Scientist: How does a binder cover a patch where greasy side chains lie among acidic ones, without leaving polar groups stranded? That is the problem on this EthD domain-containing protein from Herpotrichiellaceae, and our binder is a nanobody.

The target sequence is: MPYITMVAYPDTPTATFDEEYYVHKHLPMVFQQWEMYGLLDWKVIKFDKNPGDSRPYIAASYMTWNSAESFKTATATDSMVLMIEDLKNFSNIEPVFLNGSIIGSR

The starting nanobody is: EVQLVESGGGLVQPGGSLRLSCAASGRTFDLVQTGWFRQAPGQEREFVALIASEGSHTDYSDSAKGRFTISRDNAKNTVYLQMNSLKPEDTGVYFCAAVELSYTLRLYWGQGTQVTVSS

This is the structural model for those sequences.
């Protein structure tokens, strides 16, 4: 069963987020490290900002795994350290990390 | 809120052995892996070994395979690195690292312990 990782970056008054690095450096490196463990694809969403409003999140990535076991295997490798340390190269935000199974689709 | 304290480093002759310990304290139940990295002067830090918190999955660098064994004592919140057949190129500061994976991701480092392999 497909399994989803969502990594969301809260929008706060001091938040910085380098979307070019995230899309062109960080996620390609993540995919290079974890494709062999069953990471199938990734997408990045930049959330719209309403005038006069703050948004809860600046951006999020969605990563699709072929299974929850694949996710567990990949995250138990040294690549996790590499990925966490790379965060400083694009953001000062502590992201929200959520994982789950798809329970419906068309 | 996780603190990692390494011990067991020292001076040893080529061919000798050392056992490193990494004791974790604080809120440790969300840790998903603990491992060892090393750094020689003027070099980038490099991966040595890791063990998943469930204890069944381990991983080693190519240079560590067959010589080093990582293990875990969950009752003591301690991870060990048994290093055998030590070589001069194993010289460096060995850092314990732990990953917390919950609704957040956090990386913790210990202070490092020196390992010196020379005759």
């Amino acid at each position: 069963m497909p399994y989803i990782t969502m990594v969301a970056y809260p929008d706060t008054p001091t938040a910085t987020f380098d979307e070019e690095y995230y899309v062109h450096k960080h996620l390609p490196m993540v995919f290079q490290q974890w494709e062999m463990y069953g990471l199938l694809d990734w997408k990045v969403i930049k959330f719209d900002k309403n005038p006069g409003d703050s948004r809860p999140y600046i951006a999020a990535s969605y990563m699709t795994w072929n299974s929850a076991e694949s996710f567990k295997t990949a995250t138990a490798t040294d690549s996790m350290v590499l990925m966490i340390e790379d965060l400083k190269n694009f953001s000062n935000i502590e992201p929200v990390f959520l994982n789950g199974s798809i329970i419906g689709s068309r | 809120e996780v603190q990692l304290v390494e011990s067991g480093g020292g001076l040893v002759q080529p061919g000798g052995s050392l056992r490193l310990s990494c004791a974790a304290s604080g809120r440790t139940f969300d840790l998903v892996q603990t491992g060892w990295f090393r750094q020689a002067p003027g070099q980038e830090r490099e991966f040595v070994a890791l063990i998943a918190s469930e204890g069944s999955h381990t991983d080693y660098s190519d240079s560590a395979k067959g010589r080093f064994t990582i293990s875990r004592d969950n009752a003591k919140n301690t991870v060990y690195l048994q290093m055998n057949s030590l070589k001069p190129e194993d010289t460096g500061v060995y850092f314990c690292a732990a990953v917390e994976l919950s609704y957040t991701l956090r990386l913790y480092w210990g202070q490092g312990t020196q390992v010196t392999v020379s005759s």

Colleague: Every structure and outcome here comes from prediction, not measurement. Numbering runs sequentially along each chain, with no antibody scheme. The site spans the target's helical region from F71 to E85 and a stretch from E94 to F97 that runs into a strand. Each step is compared with the reference, the best design so far.

Scientist: Take Q to R at position 33, in the binder's CDR1. The glutamine hydrogen-bonds to the backbone of target T75 and T77. Does this swap weaken predicted binding?

Colleague: Yes, greatly. No reliable bound arrangement emerges. Arginine is probably too long to fit where the amide meets the backbone.

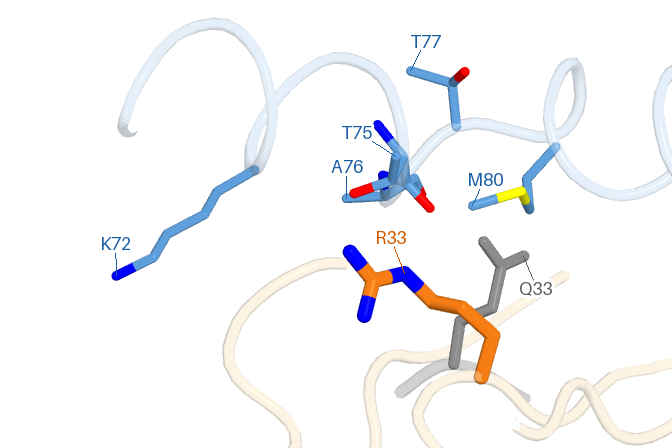
Q to R at position 33 near target T75, A76 and T77, with the old side chain gray, the new one orange and target residues blue. Dashes in these pictures mark polar contacts in a single prediction; a bond that most other predictions lack is treated as absent in the text.

Scientist: Binder L107, in CDR3, rests against target V81, I84 and E85. Would L to Y at position 107 help or hurt?

Colleague: Hurt, badly, in the prediction. The complex's geometry becomes uncertain, perhaps because the larger, rigid ring crowds the helix.

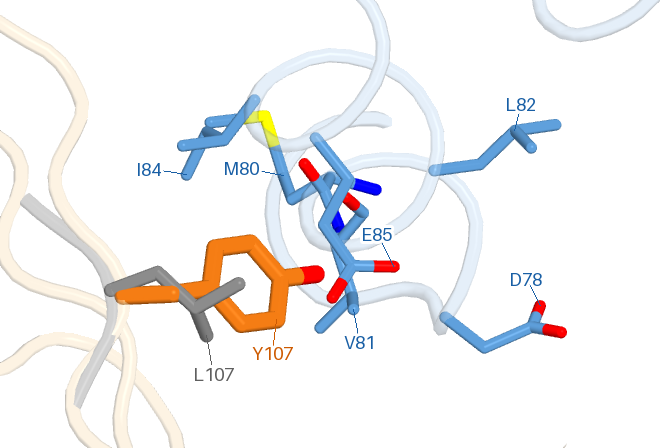
L to Y at position 107, laid onto the earlier design's pose, near target V81, I84 and E85.

Scientist: Also in CDR3, L105 touches target M80, I84 and F97. With L to A at position 105 as the only difference, would binding stay the same?

Colleague: Yes, it is predicted to stay about the same. Alanine loses M80 but keeps I84 and F97, so leucine's extra reach seems to add little. The reference keeps leucine.

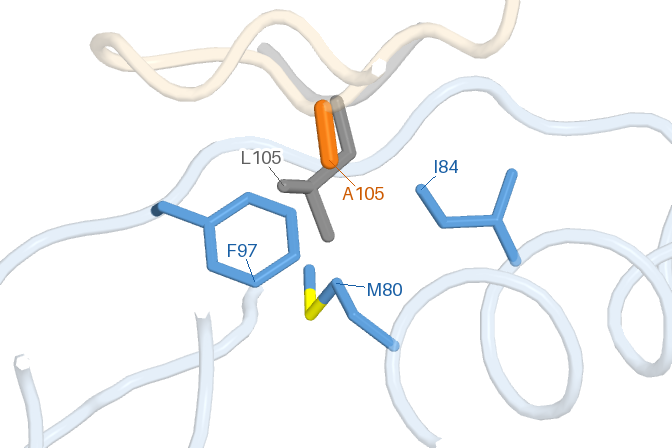
L to A at position 105, with target M80, I84 and F97.

Scientist: A52, in the binder's CDR2, only grazes target A76. Which way, if any, would A to V at position 52 move binding?

Colleague: Upward, by prediction. Valine sits properly against A76, its two extra methyl groups plausibly closing a small nonpolar gap. This becomes the reference.

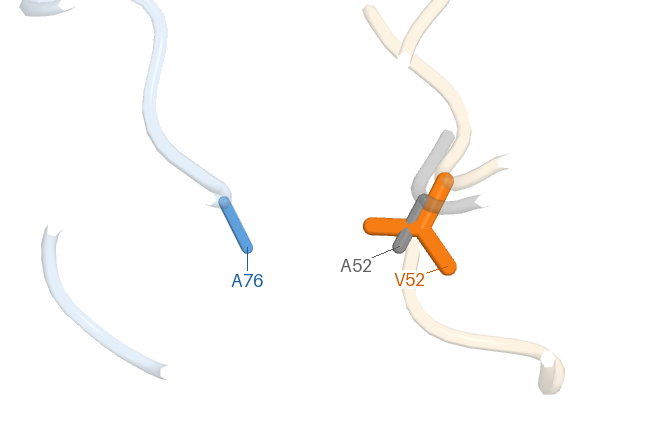
A to V at position 52, with target A76.

Scientist: With V52 in place, binder L107 still meets target V81, I84 and E85. Does L to Y at position 107 help or hurt now?

Colleague: It hurts predicted binding severely, again with no dependable placement. The change in CDR2 apparently does nothing to accommodate the ring.

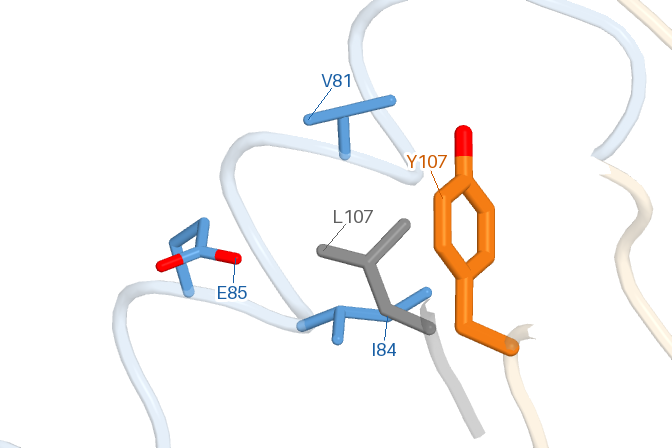
L to Y at position 107, with target V81, I84 and E85.

Scientist: V32, in CDR1, has no consistent contact with the target. Does V to I at position 32 make a weaker binder?

Colleague: No, a stronger one in the prediction, and it becomes the reference. Isoleucine just brushes target T75 and M80. The added carbon may fill a little space, though such light contacts hardly explain the gain.

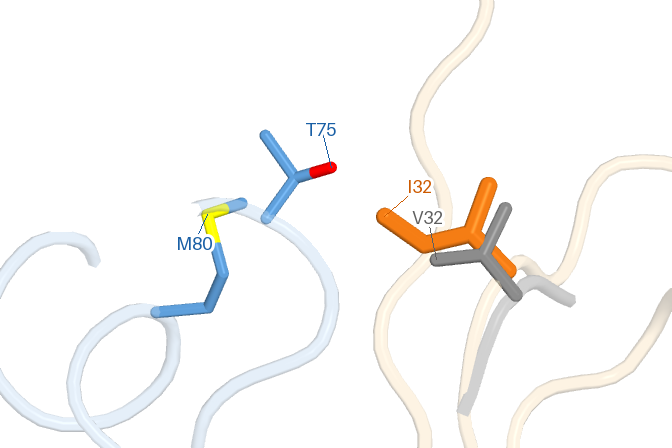
V to I at position 32, with target T75 and M80.

Scientist: L50, in CDR2, lies against target A76, T77 and D78. Would L to Q at position 50 help or hurt?

Colleague: Hurt, and the predicted loss is large. Glutamine hydrogen-bonds to the A76 backbone and touches T77, while binder H57 gains contact with A76. But the D78 contact goes, and the new bond seems a poor trade for leucine's nonpolar fit.

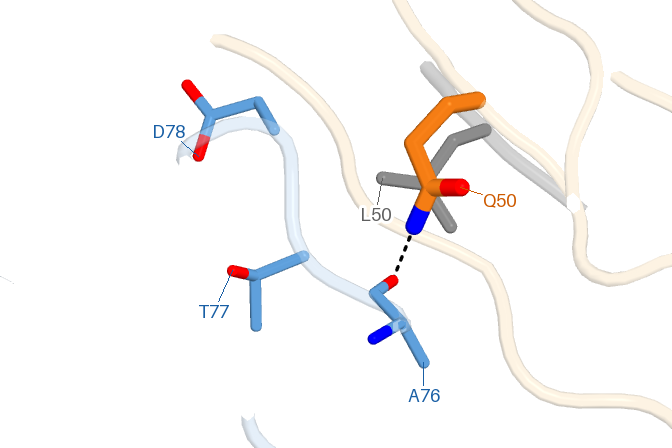
L to Q at position 50, with target A76, T77 and D78.

Scientist: In the reference, CDR3's L101 leans on target F97. Would binding stay the same with only L to S at position 101?

Colleague: No, it is expected to fall sharply. Serine scarcely reaches F97, and is probably too small and polar to cover the ring.

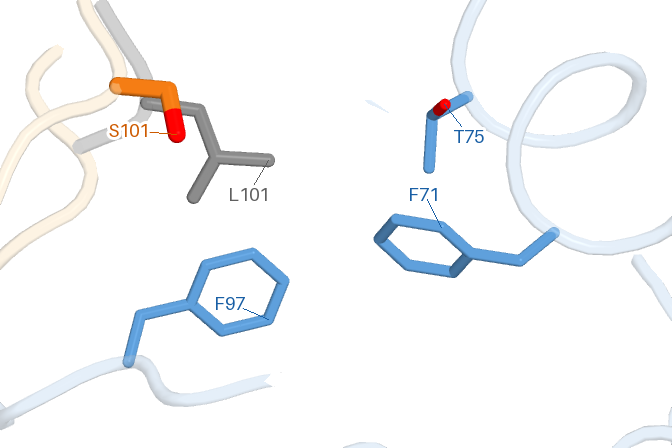
L to S at position 101, with target F71, T75 and F97.

Scientist: And which way would L to E at position 101 move binding, replacing that same leucine on F97?

Colleague: Downward, in the prediction, though less steeply. Glutamate keeps the F97 contact, and binder T104 gains a hydrogen bond to the backbone of target P95. Length likely preserves some packing, but a charge suits an aromatic neighbour poorly.

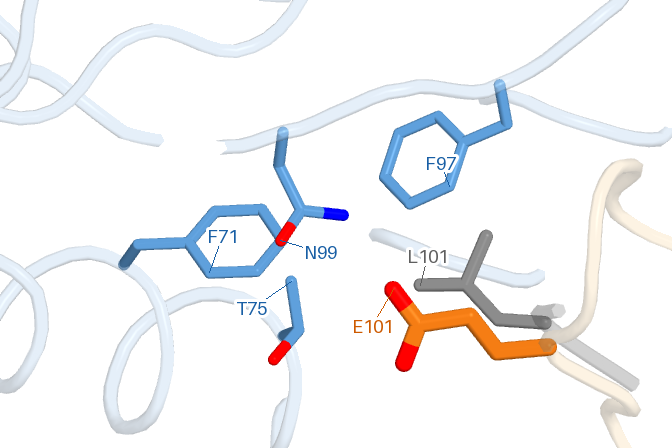
L to E at position 101, with target F71, T75, F97 and N99.

Scientist: Back to binder L50, against target A76, T77 and D78. Does L to F at position 50 help or hurt?

Colleague: It hurts predicted binding greatly. Phenylalanine touches all three residues, yet binder W109 loses its hydrogen bond to target E85. The ring may nudge the nanobody out of position, which suggests that being hydrophobic is not enough here.

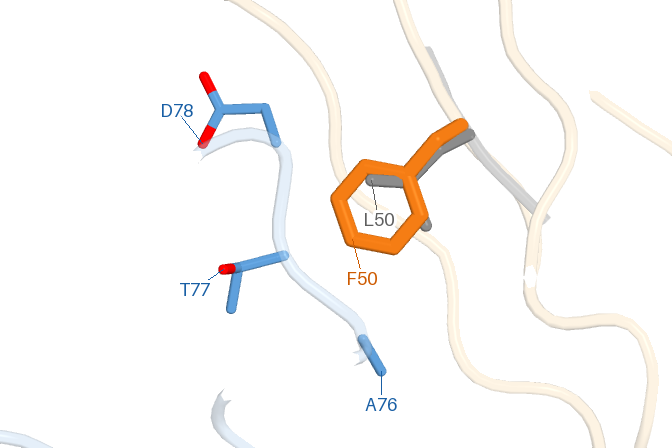
L to F at position 50, with target A76, T77 and D78.

Scientist: Does replacing that leucine on A76, T77 and D78 through L to D at position 50 weaken binding?

Colleague: Yes, it is predicted to be far weaker. Aspartate only skims target T77, D78 and S79. It gives up nonpolar packing and brings a negative charge toward D78, and both probably cost.

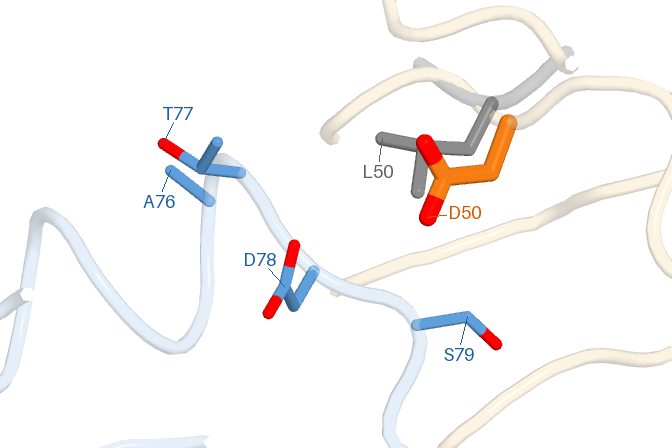
L to D at position 50, with target A76, T77, D78 and S79.

Scientist: R106, in CDR3, forms a salt bridge with target E94. Would R to L at position 106 help or hurt?

Colleague: Hurt, according to the prediction. Leucine still touches E94 but cannot pair with its charge, so the salt bridge appears to matter.

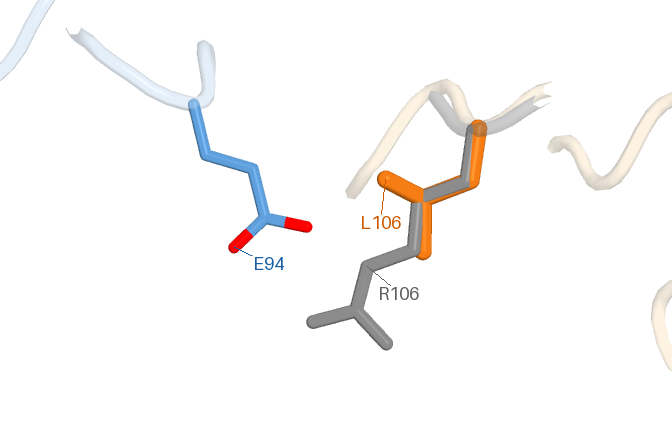
R to L at position 106, with target E94.

Scientist: Binder Q33 bonds to the backbone of target T75 and T77. If Q to N at position 33 were the only change, would binding stay the same?

Colleague: No, the computed drop is large. Asparagine bonds only to T75, and binder L50 loses contact with target D78. One carbon shorter, the amide presumably cannot reach both partners. Together with arginine, this points to a strict length requirement.

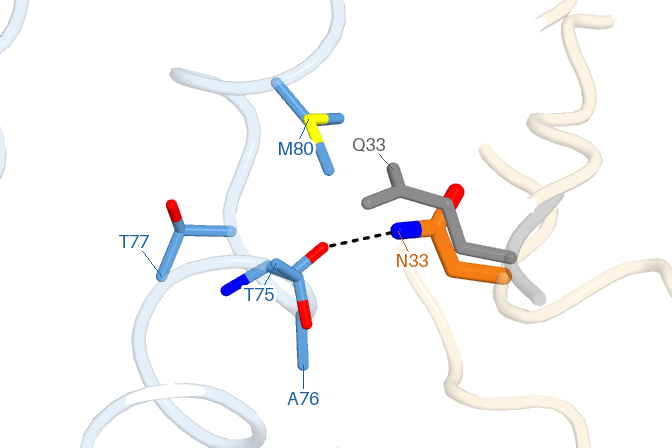
Q to N at position 33, with target T75, A76, T77 and M80.

Scientist: V99, in CDR3, nestles against target M80 and I84. Which way would V to K at position 99 move binding?

Colleague: Far downward, by prediction, with no trustworthy complex. A long, charged side chain likely has neither room nor a partner between those greasy residues.

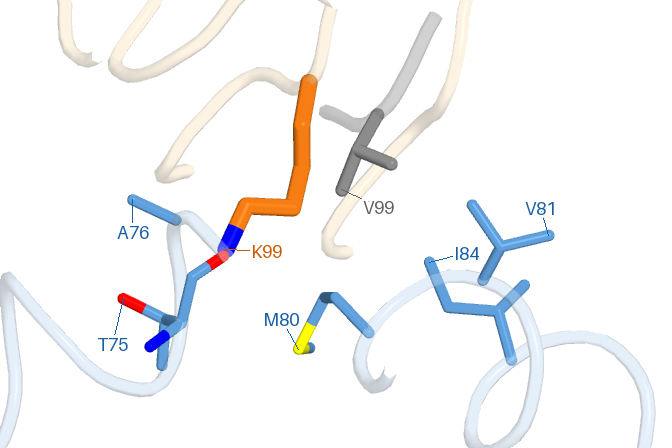
V to K at position 99, with target M80, V81 and I84.

Scientist: Binder L105 still contacts target M80, I84 and F97. Does L to I at position 105 help or hurt?

Colleague: It helps predicted binding, and becomes the reference. Isoleucine keeps I84 and F97 and trades M80 for V7, on a target strand. Binder T104 also gains a hydrogen bond to the backbone of target P95. Since alanine matched leucine, the benefit probably comes from shape more than bulk.

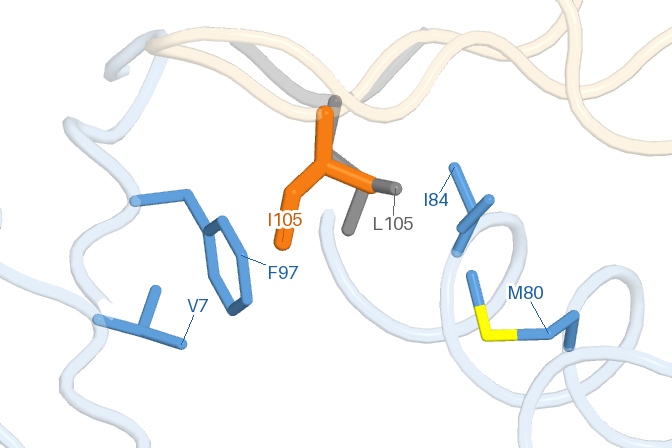
L to I at position 105, with target V7, M80, I84 and F97.

Scientist: L50 in this reference still covers target A76, T77 and D78. Does L to G at position 50 make a weaker binder?

Colleague: Yes, much weaker in the prediction. Glycine keeps no lasting contact with the target and presumably leaves a hollow.

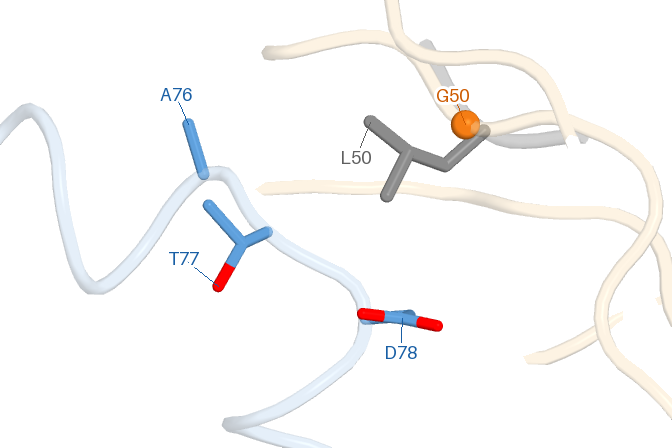
L to G at position 50, with target A76, T77 and D78.

Scientist: S102, in CDR3, makes only glancing contact with target F97. Would S to G at position 102 help or hurt?

Colleague: Neither, really, as predicted. The glancing contact remains. Binder L101 trades target F71 for T75, and binder I105 picks up target P95. The serine side chain seems to contribute little, and the reference stands.

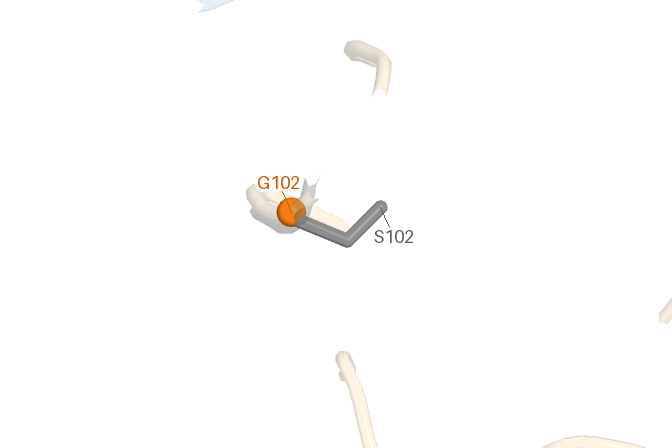
S to G at position 102, with no target residue close enough to be drawn.

Scientist: Binder L50 touches target A76, T77 and D78. With L to K at position 50 alone, would binding stay the same?

Colleague: No, it is expected to fall a long way. Lysine touches A76 and T77 and hydrogen-bonds to the A76 backbone, but forms no salt bridge with D78. As with glutamine, a polar bond apparently cannot replace leucine's fit.

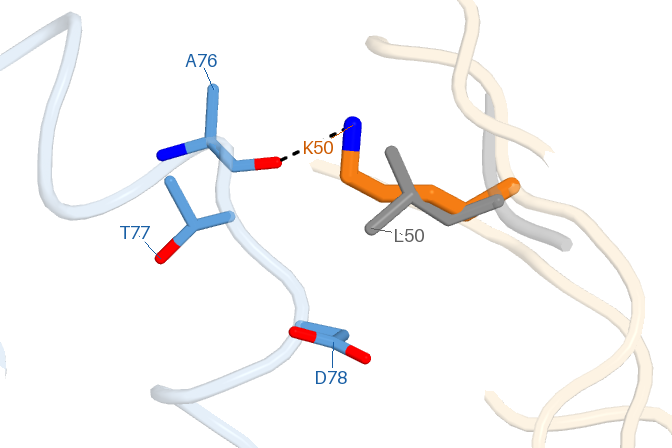
L to K at position 50, with target A76, T77 and D78.

Scientist: I32, in CDR1, lightly touches target T75 and M80. Which way would I to Y at position 32 move binding?

Colleague: Downward, in the prediction. Tyrosine packs against T75 and hydrogen-bonds to it, but binder L101 loses target F71. The ring may disturb its neighbours where isoleucine's modest enlargement does not.

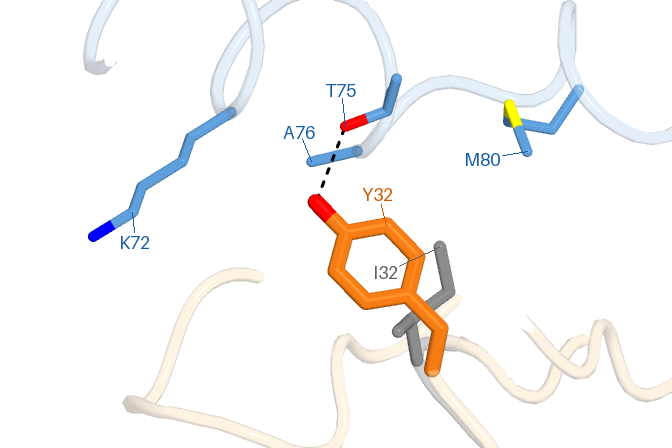
I to Y at position 32, with target K72, T75, A76 and M80.

Scientist: Which design comes out best overall?

Colleague: The one carrying A to V at position 52, V to I at position 32 and L to I at position 105. It is predicted to bind far better than the start, with a confidently modelled interface.

Its sequence is: EVQLVESGGGLVQPGGSLRLSCAASGRTFDLIQTGWFRQAPGQEREFVALIVSEGSHTDYSDSAKGRFTISRDNAKNTVYLQMNSLKPEDTGVYFCAAVELSYTIRLYWGQGTQVTVSS

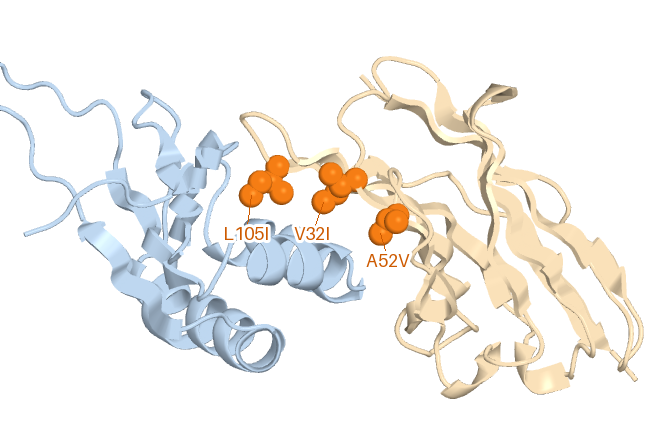
The whole final complex, with the target pale blue, the binder pale orange and the side chains that differ from the start as orange spheres.

Scientist: So what does this target want from a binder?

Colleague: The predictions favor closely fitted aliphatic side chains. On the binder, that means L50 against target A76 to D78, V52 on A76, and I32 near T75 and M80. In CDR3, it means V99, L101, I105 and L107 over the hydrophobic surface of target V7, F71, M80, V81, I84 and F97. They also favor two polar anchors: binder Q33 reaching the backbone of T75 and T77, and R106 pairing with E94.

The modelled interface also uses binder F37, F47 and W109 on the helical region, Y103's backbone bond to target F97, and T104's bond to P95, though no swap tests them.

The predictions argue against rings at binder positions 32, 50 and 107, charges at 50, 99 and 101, shrinking 50 or 101, and changing the reach of 33. They favor small refinements of nonpolar shape over new hydrogen bonds that cost existing packing.